The target was polyamine-modulated factor 1-binding protein 1-like, from Passeridae.

Target sequence: MAENMKKIQEARDEVTSLSENITEEIDRIKEAQNHTAQKIKELAASIKKLEEDLKKLRQDAAKWKEESSNEISQQLEALLEETKRELQKMGEQQEMRKAMLEQLVTEITNKVNEQMSWLR

Starting minibinder sequence: DSELLEFLLEQDKKIDKSADKKLKKFEKFLKKALKKAEEEEEEDDDEKSKKKKKFFDSKAKIAEKIIEGLKKFKKERKGVKKDTKFIAKIL

Folding the sequences together gives this model.
Amino acid sequence: MAENMKKIQEARDEVTSLSENITEEIDRIKEAQNHTAQKIKELAASIKKLEEDLKKLRQDAAKWKEESSNEISQQLEALLEETKRELQKMGEQQEMRKAMLEQLVTEITNKVNEQMSWLR
Amino acid sequence: DSELLEFLLEQDKKIDKSADKKLKKFEKFLKKALKKAEEEEEEDDDEKSKKKKKFFDSKAKIAEKIIEGLKKFKKERKGVKKDTKFIAKIL
């Protein structure tokens, strides 16, 4: 009788400790993903600013009628546009990852709470 | 689900490779632009050479901003990859 009560309480303590550890790690994951999402937004804004600056430089270069200078500008523009598109795809993938991880975190939290309720 | 997390880890490898490849391309472009600017400065001080030097210097500055942004992006991805692997171990 008393031994069974001790084993039940020890199981509750282990579940509580596991839940706390899991919650801490989940919070770290959320913080890391939020920080990454912010950096992706900053990268997109920087690319937009650079595209504006490139357009201004292209207009100035056209006044000089230098075909070799236009080739280098065209190479940079193509690289910037390709990079912009790839970063947009990466950002979309990171948002989907964030949503999926949030769902998994919720499911784990619900399972832990269910187990704790059962032990009471 | 573990299959979904494995897909995310594989996408992480592809994203990291793409970011590294773009970083190298911009660094190569930066070196080319700076070399062209140096050649214009050494050759002559006329108005045409000064305009060409400004042009190449401007392109180098654009490449530097993108290189800096990509380096920050790579640093942040290390944290995301670590967190993803931790979740995979829990499942």

All structures and binding effects described here were computed, not measured.

R77E/D83E was predicted to render the starting binder less potent. On the binder's second helix, R77 had lain near the like-charged target R97, and D83 had grazed target A32. Glutamate at 77 might have relieved the repulsion, but the variant could not be placed reliably on the target, and the start remained the running best.

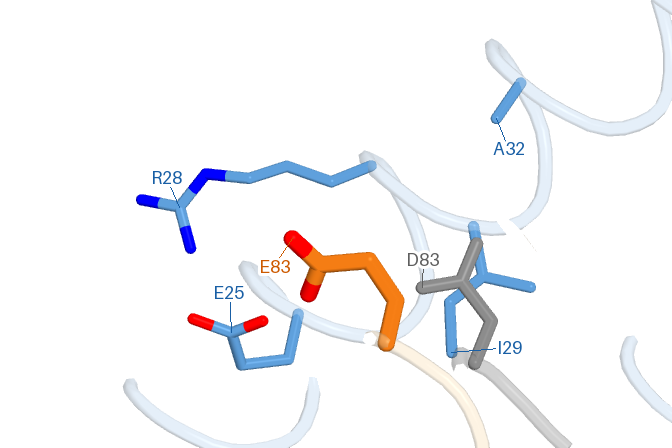
D83E with target E25, R28, I29 and A32; in all close-ups, old side chains are gray, new ones orange and target residues blue. Here and below, any dashes link polar atoms that lie close in one sampled model; the description keeps to bonds found in a majority of the models.

In the modelled complex, F26E/K48E was an affinity-reducing change, leaving the binding mode uncertain. Binder F26, on the first helix, had rested against target L79, L80 and T83, whereas binder K48 had no persistent partner. A carboxylate probably suited this largely nonpolar patch poorly.

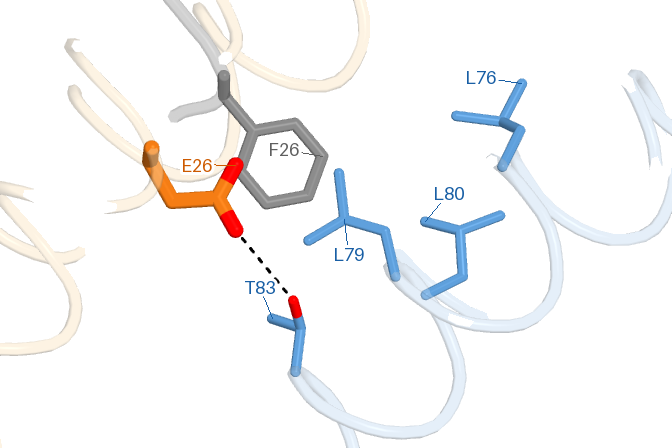
F26E beside target L76, L79, L80 and T83.

The F26L/L70M/G79W variant showed poorer predicted binding and no dependable orientation. Of these binder positions, only 26 had made steady contact. Leucine may have covered the target's leucines less fully than the ring, although the other mutations, including a bulky tryptophan, could also have contributed.

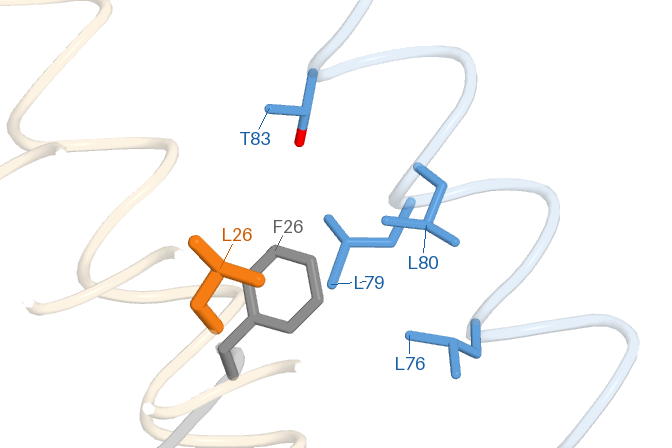
F26L with target L76, L79, L80 and T83.

Incorporating D12L/K22P/I87L was predicted to reduce affinity, and no clear complex emerged. The mutations removed the charges that had paired binder D12 with target R97 and binder K22 with target E82 and E86, and reshaped the side chain lying against target L101. Proline may also have disrupted the first helix.

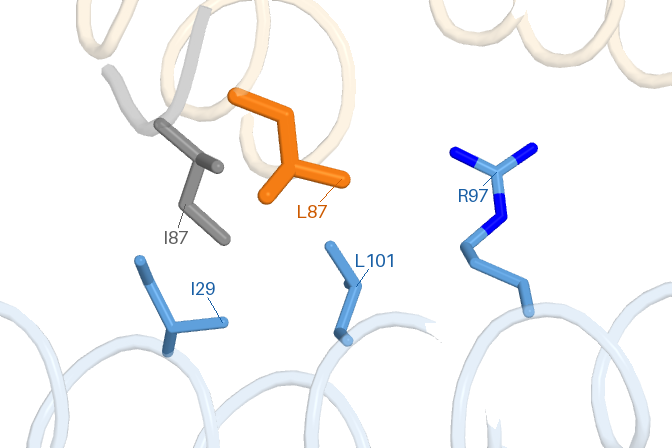
I87L laid onto the earlier pose, with target I29, R97 and L101.

K25V/S58F/D83W was flagged for a possible affinity loss, its placement being unresolved. Binder K25 had lain along target L79, S58 had lacked a steady partner, and D83 had only brushed target A32. Valine's shorter reach or crowding by the new rings could have been responsible.

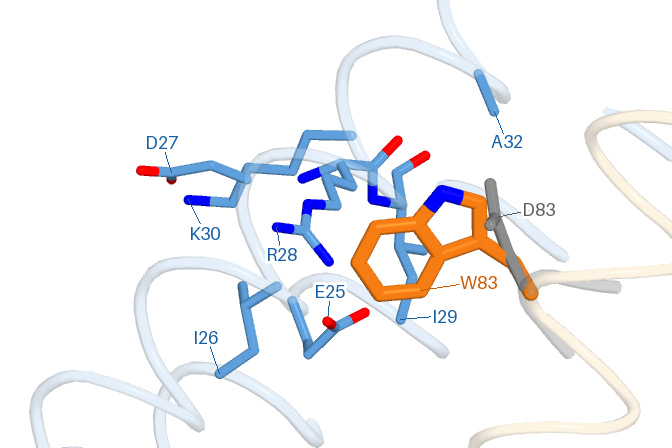
D83W laid onto the earlier pose, near target E25, R28, I29 and A32.

L4F/F29A rendered the binder less potent in the prediction, with no trustworthy pose. Binder L4 had contacted target M100, and binder F29 had covered target I72 and L76. Alanine probably left that hydrophobic surface uncovered, though the larger side chain at 4 was not tested separately.

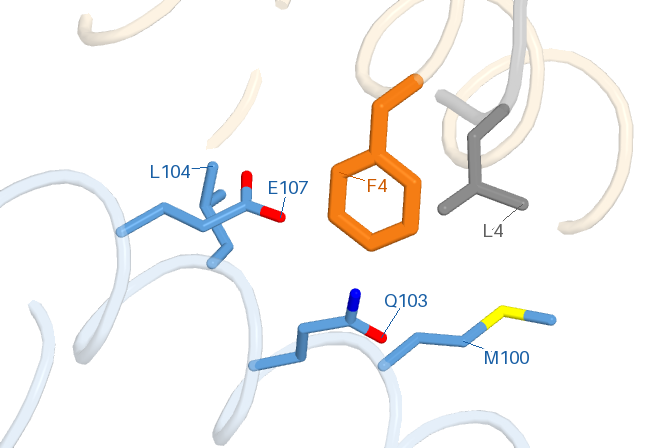
L4F near target M100, Q103, L104 and E107.

For the binder in complex with the target, D12A/K65M/I87L was predicted to be strongly affinity-reducing, and its position was indeterminate. Binder K65 had only skimmed target D53. Losing the salt bridge from binder D12 to target R97 was a plausible cause, but I87L, beside target L101, again accompanied that loss.

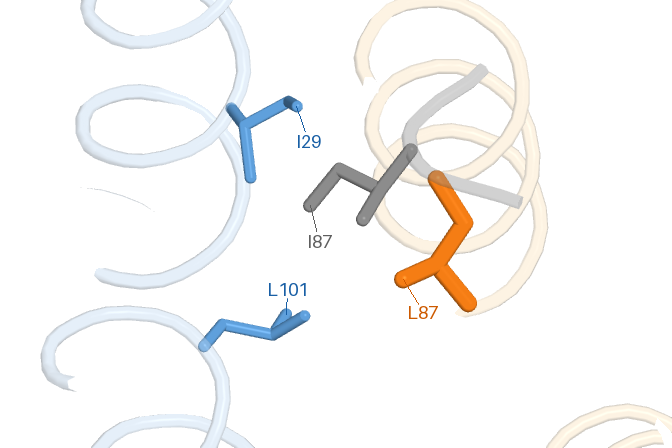
I87L laid onto the earlier pose, beside target I29 and L101.

The K21R/F73L variant showed much better predicted binding and became the running best. Binder position 21 had no steady contact with either side chain. At 73, phenylalanine had touched target L43 and M90, while leucine touched I40 and M90, suggesting that a smaller nonpolar group seated better there. The binder's first helix also shifted its contacts: L4 reached target M96, L5 reached M100, and the backbone of L8 replaced Q11 in hydrogen bonding to Q93. Binder F26 lost target T83.

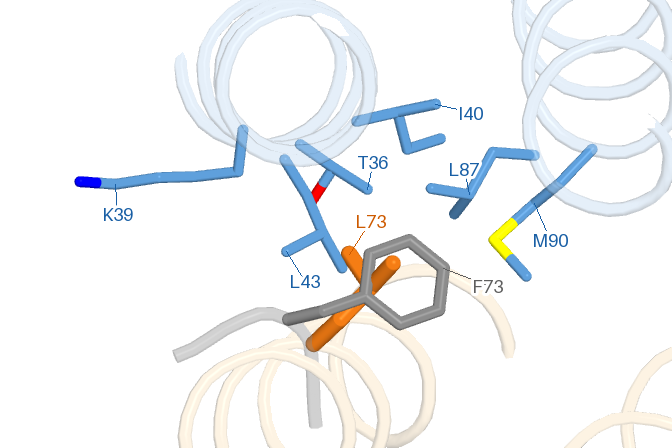
F73L among target I40, L43, L87 and M90.

Incorporating D1S/F56Y boosted predicted affinity, and both mutations were carried forward. The binder's terminal serine grazed target Q103 and E107, where aspartate had grazed only Q103, so removing a negative charge near E107 may have helped. Binder Y56 preserved the ring's contact with target I72. A few contacts elsewhere lapsed, including binder L70 with target L43, and the gain was not clearly explained.

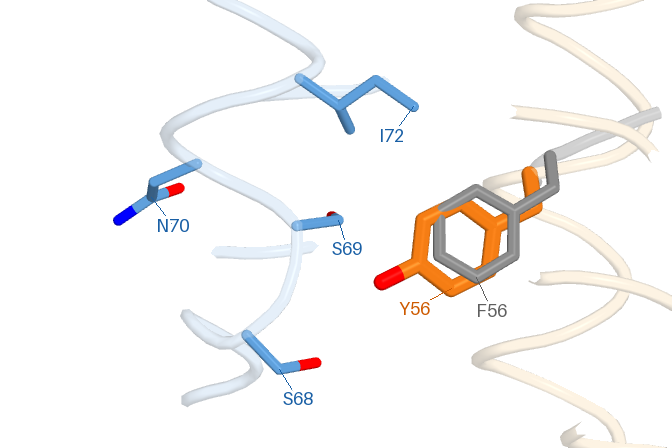
F56Y with target S68, S69, N70 and I72.

D12L/K25L/F55N was flagged for a possible large affinity loss, without a reliable bound arrangement. In the running best, binder D12 had bonded to target Q93 and R97, K25 had contacted L79, and F55 had lain on D60 and A61. Leucine at 12 could form neither polar bond, and asparagine offered less packing surface than phenylalanine.

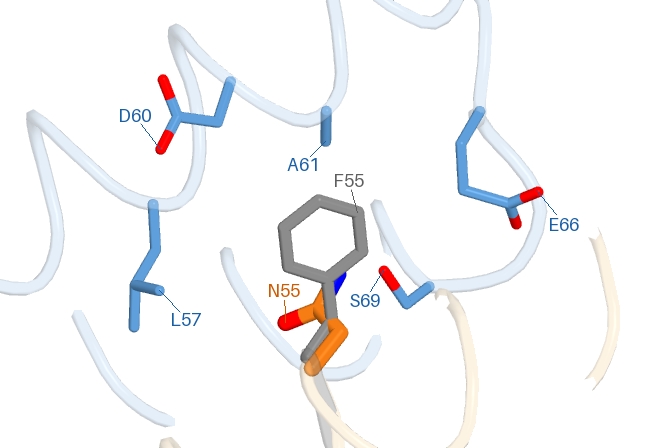
F55N laid onto the earlier pose, with target L57, D60, A61 and S69.

K32E/F55W/R77L was predicted to render the binder far less potent. Binder position 32 lost target I72, and the ring at 55 moved from target D60 and A61 to W64. Binder R77 had contacted target M90 and hydrogen bonded to Q93, whereas leucine met L43 instead. The bond from binder D12 to target Q93 also disappeared, as did packing by binder I15 and I62. These losses apparently outweighed any relief of repulsion from target R97.

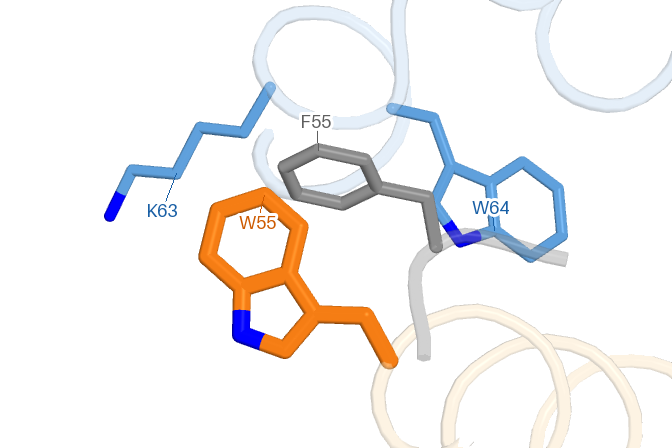
F55W with target K63 and W64, the old binder laid onto the new pose.

In the computed complex, S18E/L73H/R77F was a strongly affinity-reducing change. Binder S18 had hydrogen bonded to target E86, and glutamate put a like charge there instead. Binder H73 exchanged target I40 for L43 and I47 while retaining M90, placing a polar ring in nonpolar surroundings. Binder F77 contacted target L43 and Q94 but lost arginine's bond to Q93. Any of these could have been costly.

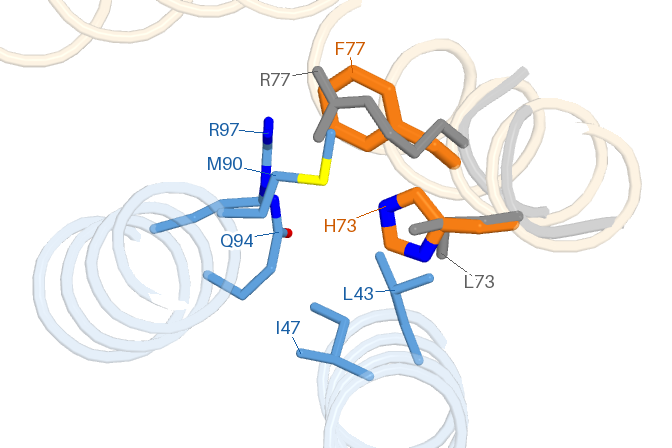
L73H and R77F with target L43, I47, M90, Q94 and R97, the old binder laid onto the new pose.

The S18I/K48S variant showed much poorer predicted binding. Binder I18 still touched target E86 but could not donate serine's hydrogen bond, and position 48 had no steady partner before or after. The lost bond was the likelier cause, and renewed contact between binder F26 and target T83 did not compensate.

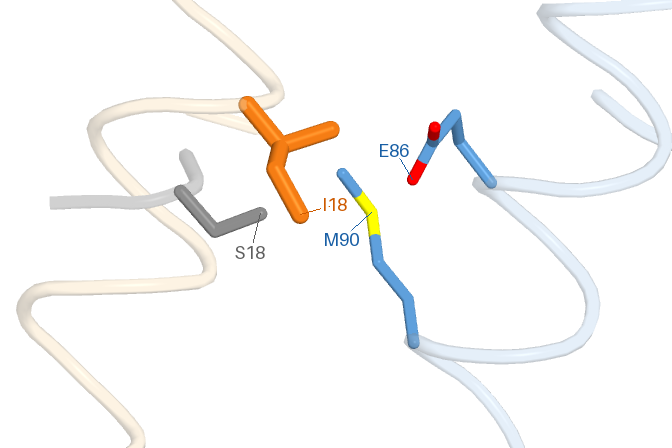
S18I beside target E86 and M90.

Incorporating F26Y/L73H/F86L sharply reduced predicted affinity. Binder Y26 hydrogen bonded to target T83 and the backbone of L79 and L80, but gave up packing against L80, as did binder I62. Binder H73 again left target I40 for L43 and I47, and L86 only grazed target A32 where phenylalanine had covered E25 and I29. The new hydrogen bonds seemingly did not repay the disturbed packing.

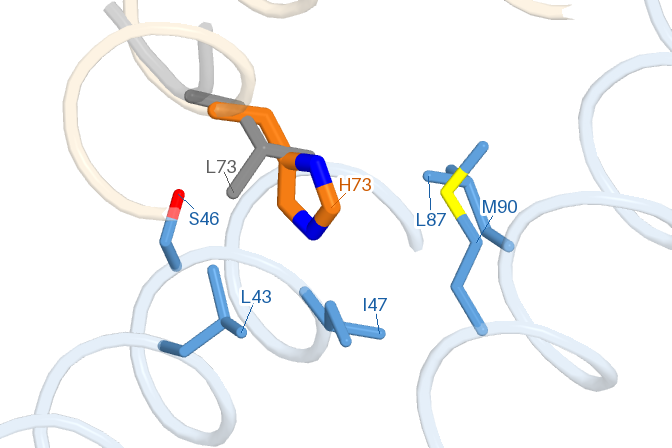
L73H with target L43, I47, L87 and M90, the old binder laid onto the new pose.

S2K/L4T/E76A was flagged as probably neutral for affinity and was not retained. Binder position 2 stayed off the interface, and T4 kept leucine's contact with target M100. Binder E76 had hydrogen bonded to target H35 and T36; alanine lost H35 but held T36 through packing and a backbone bond, suggesting that the carboxylate was dispensable.

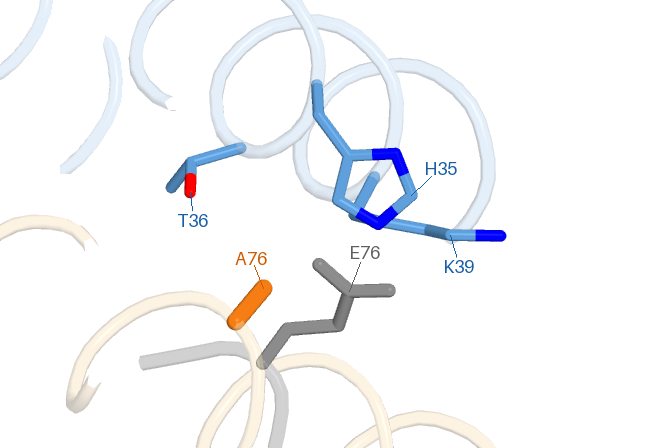
E76A near target H35, T36 and K39.

F29I/K59I/I90L was predicted to render the binder more potent and became the running best. Binder I29 kept target I72, Q75 and L76 but released L79, which binder K22 picked up. Binder I59 gave up lysine's hydrogen bonds to target S69 and S73 and its contact with L54, while still packing against I72, S73 and L76. Binder L90 newly brushed target L104 and I108, and F26 gained L76 and T83. Compact nonpolar side chains may have fitted better around target I72 and L76, although no mutation was isolated.

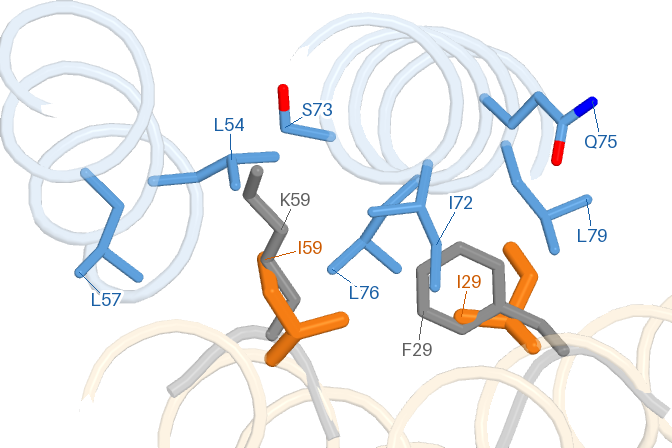
K59I and F29I with target L54, I72, S73, Q75, L76 and L79.

For the modelled complex, Q11E/I66T was an affinity-neutral change and was not kept. Binder position 11 loosened its contact with target Q93, and position 66 with target I47, L50 and L80. New packing of binder L70 on target T83 and binder L73 on target L43 may have offset this.

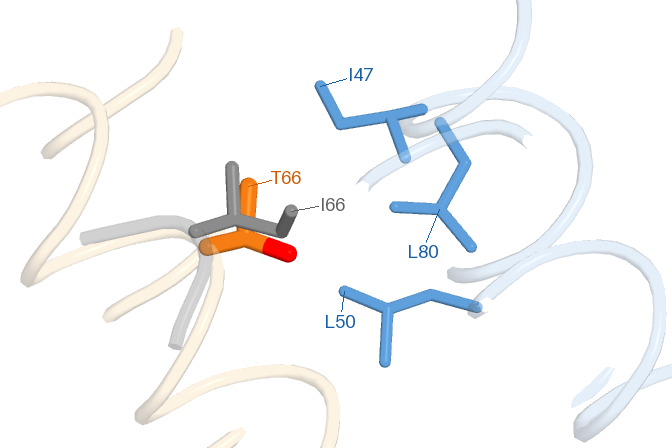
I66T facing target I47, L50 and L80.

The A33R/I87N variant showed far poorer predicted binding and no well-defined placement. Binder A33 had just reached target I72, while binder I87 had nestled among target I29, L101 and L104. A polar amide probably suited that hydrophobic cluster badly, and arginine may have added crowding at 33.

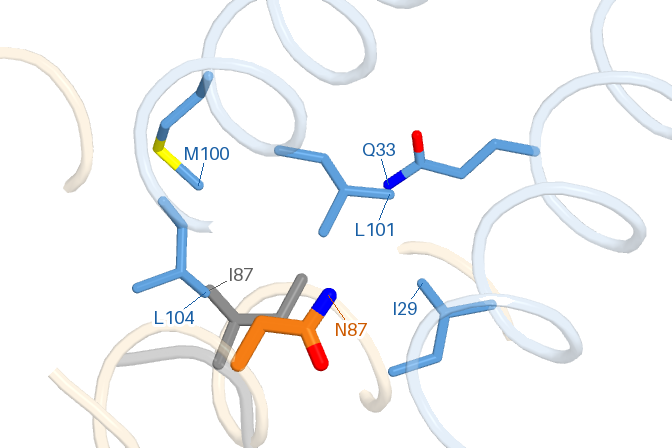
I87N laid onto the earlier pose, with target I29, L101 and L104.

Incorporating L5I/E76S left predicted affinity essentially unaltered, so the running best stood. Binder I5 retained target M100, although binder L4 lost it. Binder S76 relinquished target H35 but hydrogen bonded to T36 and touched K39. As with alanine, a small residue appeared sufficient there.

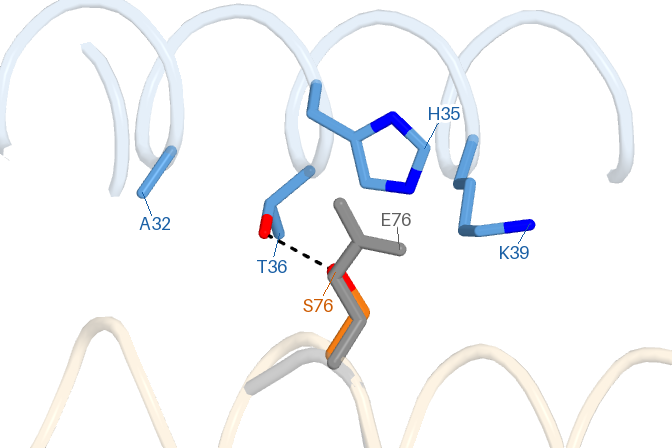
E76S with target A32, H35, T36 and K39.

The best design overall carried D1S/K21R/F29I/F56Y/K59I/F73L/I90L. It had a confidently modelled interface and was predicted to bind far better than the start.

Final sequence: SSELLEFLLEQDKKIDKSADRKLKKFEKILKKALKKAEEEEEEDDDEKSKKKKKFYDSIAKIAEKIIEGLKKLKKERKGVKKDTKFIAKLL

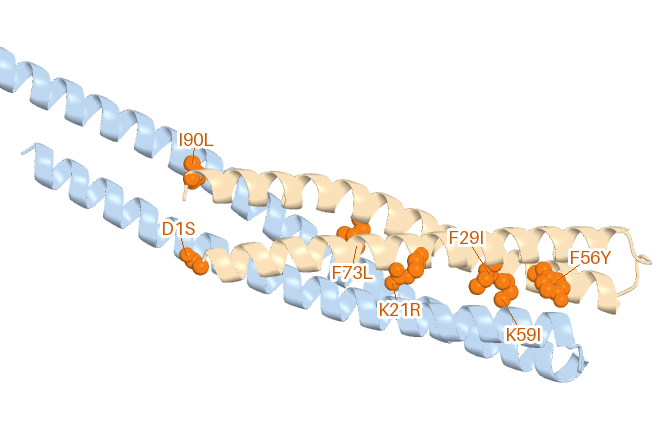
The final complex, with the target pale blue, the binder pale orange and side chains differing from the start as orange spheres.

Although mutations were always tested in combination, the predictions favored nonpolar packing along the target's helices. This meant binder F26 against target L76, L79, L80 and T83, isoleucines at binder 29 and 59 around target I72 and L76, leucine at binder 73 against target I40 and M90, and isoleucine at binder 87 among target I29, L101 and L104. The best design also had aromatic residues at binder 55 and 56, near target W64 and I72 respectively.

The favored polar contacts were binder D12 with target Q93 and R97, binder S18 with target E86, and binder K22 with target E82. Arginine was preferred at binder 77, beside target M90, despite the nearby target R97. Binder positions 2, 4, 5, 11, 66 and 76 tolerated some substitution without predicted gain. The predictions argued against removing the acid at 12, placing an acidic or nonpolar residue at 18, replacing phenylalanine at 26, shrinking 29 to alanine, or introducing histidine at 73 or asparagine at 87.